Researcher: An arginine on a loop between helices sits at the heart of this site. The target is a Vibrio phosphopantetheine attachment site domain protein, and the binder is an antibody Fv.

Target: MEERLLAIWMDVSQLDNIDRDMTVFELGLDSIKVIDISEQIYKEMKIRLEWEEFNVISTFNDTLSLLNEKKALLENA

Starting design: VH: QVQLVQSGAEVKKPGASVKVSCKASGYIIGDYYTNWVRQAPGQGLEWMGEISRRDRFTYYDEKFQGRVTMTRDTSISTAYMELSRLRSDDTAVYYCARSDYGTPENGYYWGQGTTVTVSS VL: DIQMTQSPSFLSASVGDRVTITCRASQSVISYLAWYQQKPEKAPKRLIYKTSTLDSGVPSRFSGSGSGTEFTLTISSLQPEDFATYYCQQYITPPETFGQGTKLEIK

Modelled complex:
Amino acid sequence: MEERLLAIWMDVSQLDNIDRDMTVFELGLDSIKVIDISEQIYKEMKIRLEWEEFNVISTFNDTLSLLNEKKALLENA
Amino acid sequence: QVQLVQSGAEVKKPGASVKVSCKASGYIIGDYYTNWVRQAPGQGLEWMGEISRRDRFTYYDEKFQGRVTMTRDTSISTAYMELSRLRSDDTAVYYCARSDYGTPENGYYWGQGTTVTVSS
Amino acid sequence: DIQMTQSPSFLSASVGDRVTITCRASQSVISYLAWYQQKPEKAPKRLIYKTSTLDSGVPSRFSGSGSGTEFTLTISSLQPEDFATYYCQQYITPPETFGQGTKLEIK
């Protein structure tokens, strides 16, 4: 999970290093990049994210926690 | 004004293929997901698959195992769904739909449907 | 795949009645549940997404609730134009499966 999410973040942001507690906005990214990240997560992890839970004020660590929670719920019917 | 206009009704024989078109107006077709959903006579809605923003990927329901292809031609604002090796139980109305999941707008818009009849 | 099951399959009610339709998922869909209305010979129309968010232009008599595996669509005061078939759909993970539908008939 974490390695794949980091790869997505670095690929979309074009950053070599990310502060995992900075928001997408603080990293210098915009709403288009947020949508690109969420789409790549959907492609690779098959988990949908809605704007209300993943937007410009989200951080990498927030997103990792959210995705781990969603994956657990989807696996535990 | 978002509008999706689909191609006309088709009658096909078993084993043939059908390609349904979905022409978009009021938006740039490559900026949004296009979903395909079908409905057999008297039955419910069945999700077939999707093509992502900017054609980055497609996802097909396993049910259509290698028989479905979803494409787009952005130069004419048109999405396509092609279903091959048709069987009588592929008789249905086929819908295209635009979905905006993951965006602030979060809209969802349907075409009018295309009837495909598969009979010998 | 996540299976979606609606109840009842058929419902008959009078204008002005409160109507409730239930949707159950075979596993948690969290809150990624949409409701659609389809009138005869017409394309479906989305009414609600994210469990309880009304789409633009949808009358306030429609409401949605639930979480996890159990969801409801409520029509607080049934109108003649509400005669239709209603579908739930999960969209958290592909394939984005629909319920089998609930046909609402107006007496």

Modeller: Every structure and outcome here is predicted, and none is measured. Numbering is sequential along each chain. Binder residues carry VH or VL, and unprefixed ones, like that arginine, R48, are the target's. The reference is the best design so far.

Researcher: Does VH G107S with VL I30Y/T51I improve on the starting design?

Modeller: Yes, predicted binding improves, and this becomes the reference. In CDR-L1, VL Y30 keeps the isoleucine's packing against helical K70 and L73 and adds a hydrogen bond to the E69 backbone. The other positions make no lasting contact, so the tyrosine is the likeliest contributor.

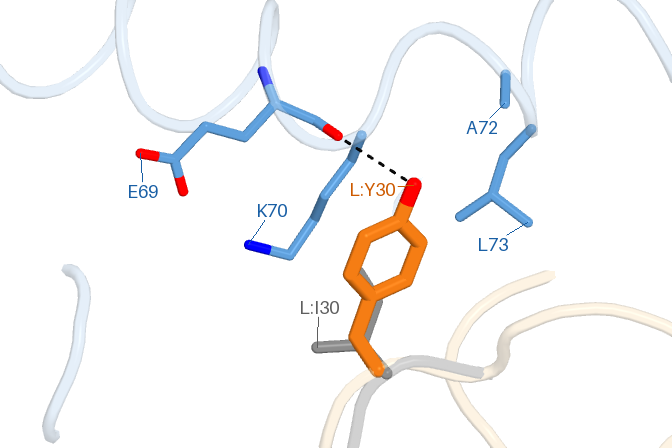
VL I30Y near E69, K70 and L73, with the old side chain gray, the new orange and target residues blue. Each close-up shows one of several predicted models, with close polar atoms joined by dashes; the text follows the consensus of the predictions, so the two can differ.

Researcher: Would VH R54L/E105V with VL Y30I bind better or worse?

Modeller: Worse than the reference, by prediction. VL I30 gives up the E69 hydrogen bond, which may explain it. VH R54 only grazes D36 and E39 before its substitution, and VH 105 stays off the target.

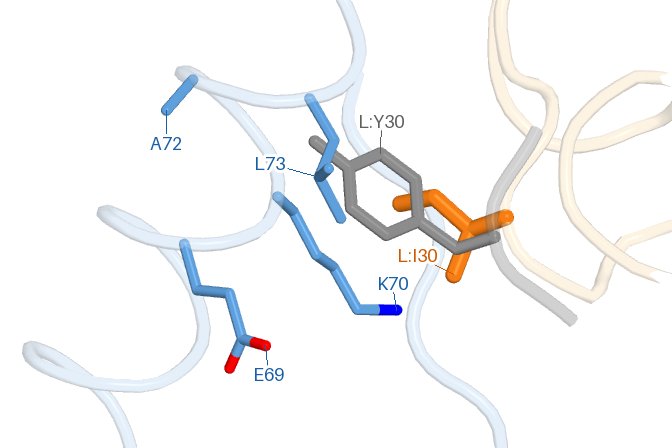
VL Y30I beside E69, K70 and L73.

Researcher: True or false: VH S99A/E105V with VL Y32I would outperform the reference.

Modeller: True, as modelled, and all three carry forward. VL I32 still rests against loop residues R48 and E50 but drops the tyrosine's hydrogen bonds to their backbone and to E53. Nearby VL Y30 now reaches L66 and bonds to the E69 side chain, so a smaller neighbour may let it settle. Neither VH position holds a contact.

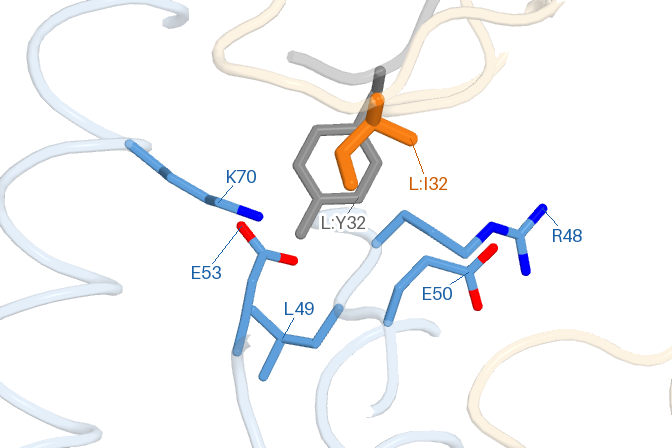
VL Y32I beside R48, E50 and E53.

Researcher: Does VH R54F with VL Y30L improve binding?

Modeller: No, predicted binding declines. VL L30 keeps K70 and L73 but loses L66 and E69, presumably lacking the tyrosine's reach and hydroxyl. VH 54 has no stable contact either way.

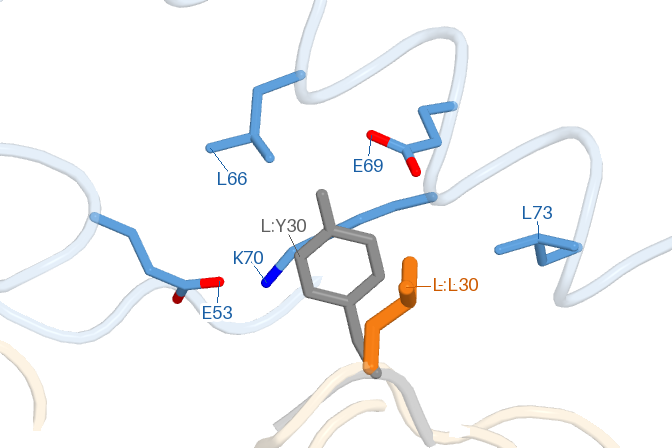
VL Y30L near L66, E69, K70 and L73.

Researcher: Is VH Y59Q/N106H with VL I92W better or worse?

Modeller: Neither; it is predicted to be about the same, and the reference stands. In CDR-L3, VL W92 preserves the backbone pairing with R48 and the packing against K70 and L74. VH H106 still bonds to E50, while VH Q59 trades contacts with Y42 and K43 for a hydrogen bond to K46.

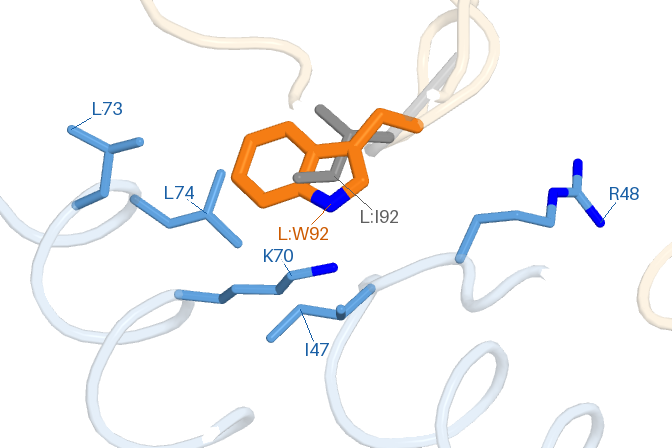
VL I92W beside R48, K70 and L74.

Researcher: True or false: VH Y101N with VL I32Y/K50S would beat the reference.

Modeller: False, it is expected to fall far short. VL S50 loses the lysine's salt bridge to E52, a pairing suited to this acidic stretch. VL Y32 regains hydrogen bonds, but VL Y30 loses L66 and its E69 bond. A new hydrogen bond from VH N101 to R48 does not rescue the variant.

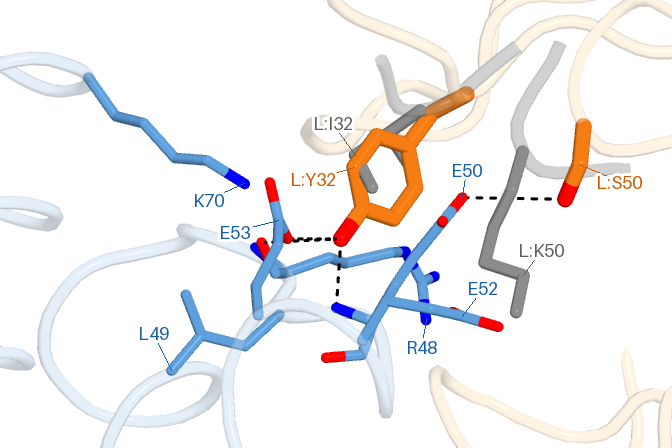
VL I32Y/K50S near R48, E50, E52 and E53.

Researcher: Does binding improve with VH Y59K/G102V and VL I92L?

Modeller: No, computed binding drops sharply. In CDR-H3, VH V102 touches I35 but loses the glycine's backbone bond to E50, perhaps because valine restricts the loop's shape. VH K59 loses K46, a like charge, and VL L92 loses K70.

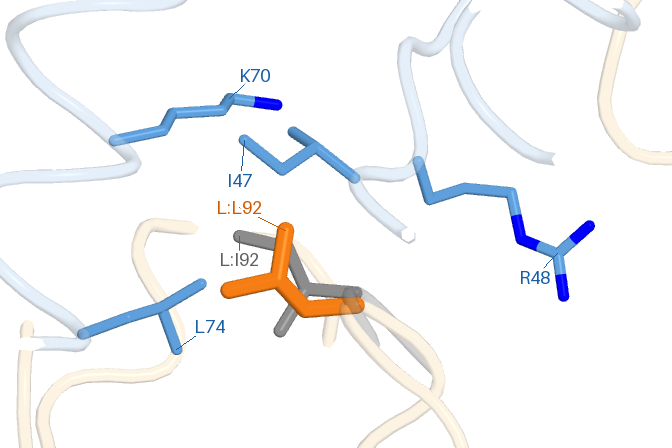
VL I92L beside R48, K70 and L74.

Researcher: Would VL Y30I/I32Y bind better or worse?

Modeller: Worse, the predictions say. Restoring both starting residues recovers hydrogen bonds around VL 32 but sacrifices contact with L66 and E69. VH G102 loses its E50 bond and VL Y91 its packing against R48 and E50, suggesting that the bulky ring disturbs its neighbours.

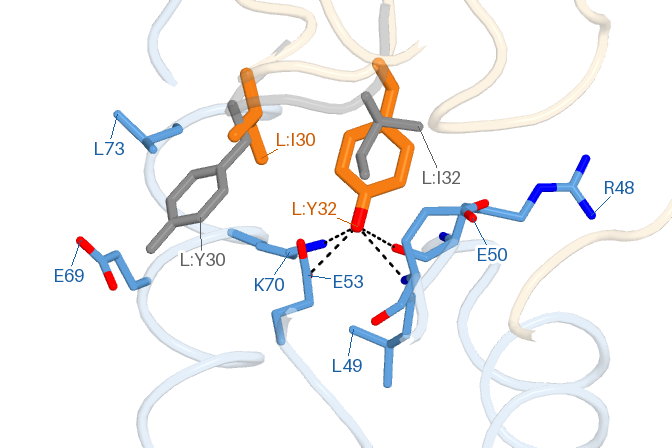
VL Y30I/I32Y near R48, E50, E69 and K70.

Researcher: True or false: VH R53Y/F57S would outperform the reference.

Modeller: False, it is predicted to underperform badly. In CDR-H2, VH Y53 cannot replace the arginine's salt bridge to E39, and VH S57 merely brushes K43 where phenylalanine covers E39, Y42 and K43. Charge pairing and ring packing go together, so their shares are unclear.

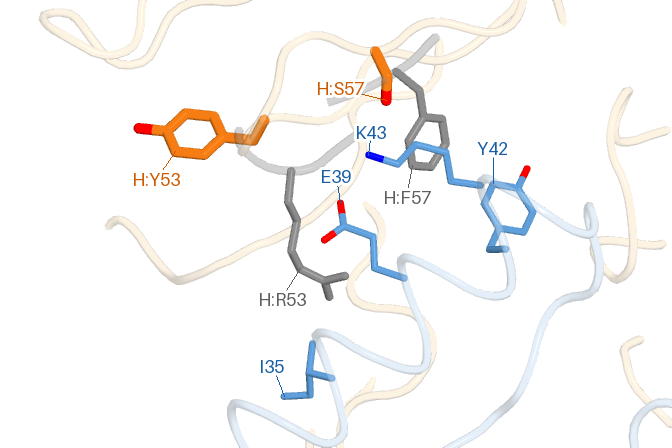
VH R53Y/F57S facing E39, Y42 and K43.

Researcher: Does VH P104L with VL I32G/T93D improve binding?

Modeller: No, predicted binding falls steeply, and the complex is too uncertain to read new contacts. In the reference, VH P104 lies against W51, VL I32 against R48 and E50, and VL T93 against L74 while bonding to the K46 backbone. Disturbing any of these could matter.

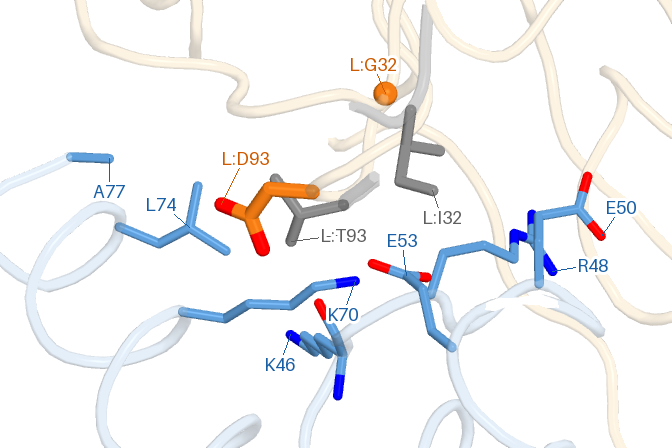
VL I32G/T93D laid onto the reference pose, near K46, R48, E50 and L74.

Researcher: Is VH Y33L with VL E96L better or worse?

Modeller: Better, by prediction, and it becomes the reference. VH Y33's hydrogen bond to E39 and VL E96's salt bridge to R48 both disappear, and the leucines only skim the target. The contacts do not explain the gain. Possibly those polar groups cost more to strip of water than their bonds repay.

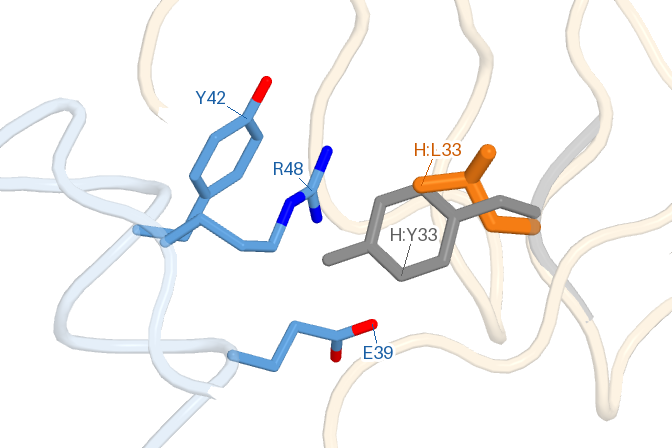
VH Y33L near E39, Y42 and R48.

Researcher: True or false: VL Y30L/Y91Q would beat the reference.

Modeller: False, it is modelled as far weaker. VL Q91 keeps the backbone bond to R48 but loses the ring's packing against R48 and E50 and its hydrogen bond to E50. VL L30 again misses L66 and E69.

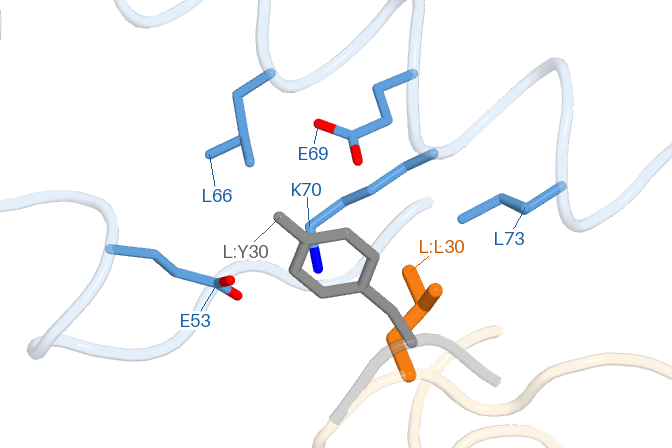
VL Y30L beside L66, E69, K70 and L73.

Researcher: Does VH Y59W/G102L with VL P94S improve binding?

Modeller: No, expected binding declines greatly. VH L102 meets S38 but, like valine, loses the E50 bond. VL S94 exchanges proline's packing against Y42 and K46 for a backbone hydrogen bond to Y42. VH W59 leans on K43 instead of bonding to its backbone.

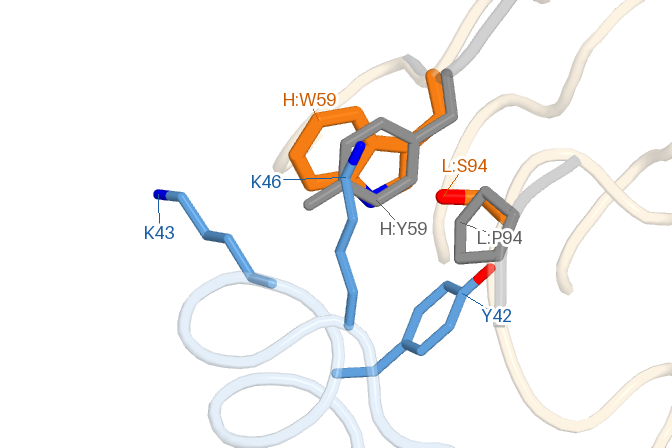
VH Y59W and VL P94S around Y42, K43 and K46.

Researcher: Would VH Y101F with VL Y30I bind better or worse?

Modeller: Far worse, as computed. VH F101 keeps R48 and spreads onto S38, E39 and Y42, but the VH E50 salt bridge to R48 and the VH G102 bond to target E50 disappear. VL I30 also loses L66 and E69, and the extra packing apparently cannot compensate.

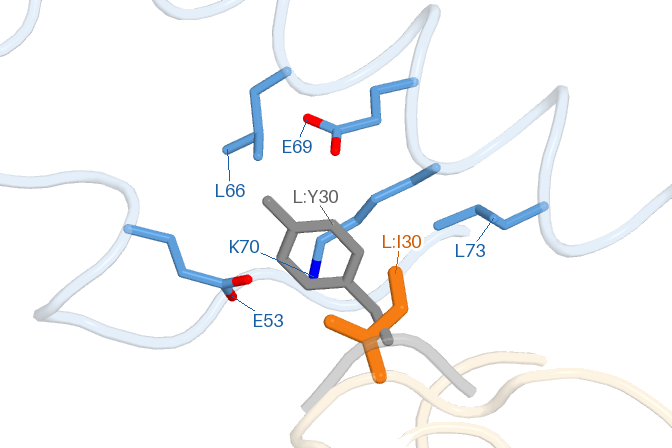
VL Y30I near L66, E69, K70 and L73.

Researcher: True or false: VL S28T/S31F would outperform the reference.

Modeller: False, predicted binding is much poorer. VL T28 keeps L73, while VL F31 presses against E50 and E53, where serine hardly makes contact. A nonpolar ring may suit those carboxylates poorly. Elsewhere, VL Y30 loses L66, and VH R56 its bonds to E39 and Q40.

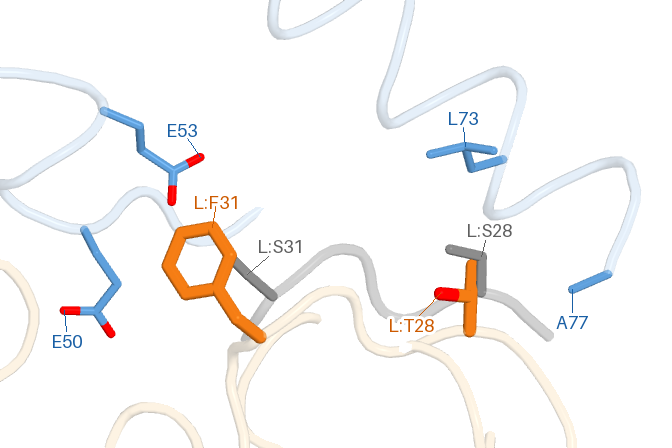
VL S28T/S31F near E50, E53 and L73.

Researcher: Does binding improve with VH Y59W and VL Y91V?

Modeller: No, modelled binding declines sharply. VL V91 retains only the backbone bond to R48, as glutamine does, suggesting that the tyrosine side chain matters. VH W59 also forfeits the bond to the K43 backbone, so either could be responsible.

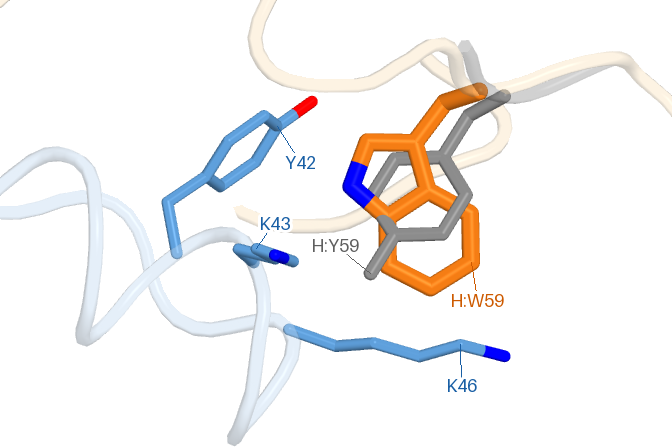
VH Y59W beside Y42, K43 and K46.

Researcher: Is VH Y108F with VL Y30L/P94L better or worse?

Modeller: Far worse in prediction, with no reliable placement on the target. The variant removes the VL Y30 ring from its helix and VL P94 from Y42 and K46. These are likelier causes than the change at VH Y108, which has no persistent contact.

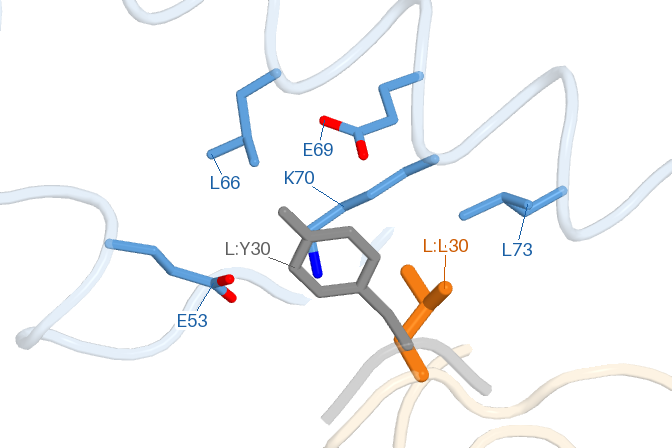
VL Y30L with L66, E69, K70 and L73.

Researcher: True or false: VH Y101F with VL L96G would beat the reference.

Modeller: False, it is expected to do far worse, and its pose is too uncertain for contacts to explain why. In the reference, VH Y101 rests against R48, and VL L96 lightly touches Y42 and R48. Glycine might leave a cavity or loosen CDR-L3, and the missing hydroxyl may also count.

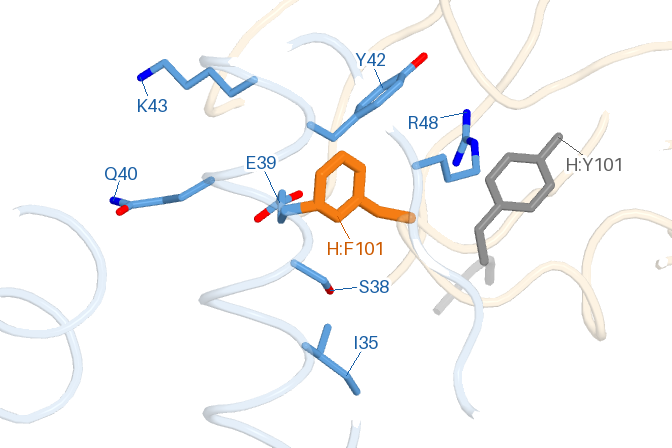
VH Y101F with E39, Y42 and R48.

Researcher: Which design is best overall?

Modeller: The one carrying VH Y33L/S99A/E105V/G107S and VL I30Y/Y32I/T51I/E96L. It is predicted to bind far better than the start, with a confidently modelled interface.

Final design: VH: QVQLVQSGAEVKKPGASVKVSCKASGYIIGDYLTNWVRQAPGQGLEWMGEISRRDRFTYYDEKFQGRVTMTRDTSISTAYMELSRLRSDDTAVYYCARADYGTPVNSYYWGQGTTVTVSS VL: DIQMTQSPSFLSASVGDRVTITCRASQSVYSILAWYQQKPEKAPKRLIYKISTLDSGVPSRFSGSGSGTEFTLTISSLQPEDFATYYCQQYITPPLTFGQGTKLEIK

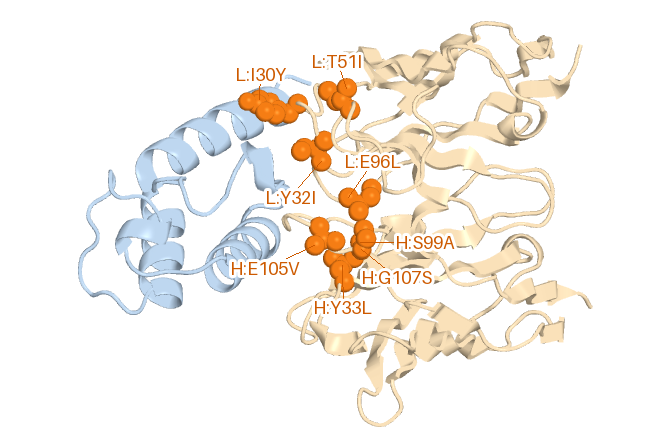
The final complex, with the target pale blue, the binder pale orange and side chains that differ from the start as orange spheres.

Researcher: What does this target want from a binder?

Modeller: The predictions favor tyrosine at VL 30, spanning L66, E69, K70 and L73; every variant replacing it fares worse. At the R48 loop, they favor isoleucine over tyrosine at VL 32, tyrosines at VL 91 and VH 101, glycine at VH 102, and backbone hydrogen bonds from VL 91 and VL 92. Around E39, Y42 and K46, they favor arginine at VH 53, phenylalanine at VH 57, a hydrogen-bonding side chain such as tyrosine at VH 59, and proline at VL 94. Leucines at VH 33 and VL 96 are favored as a pair.

They argue against shrinking the contacting rings, or meeting the acidic stretch from E50 to E53 with a nonpolar ring at VL 31 or without VL K50. Substitutions always come in groups here, so each single-position preference is an inference.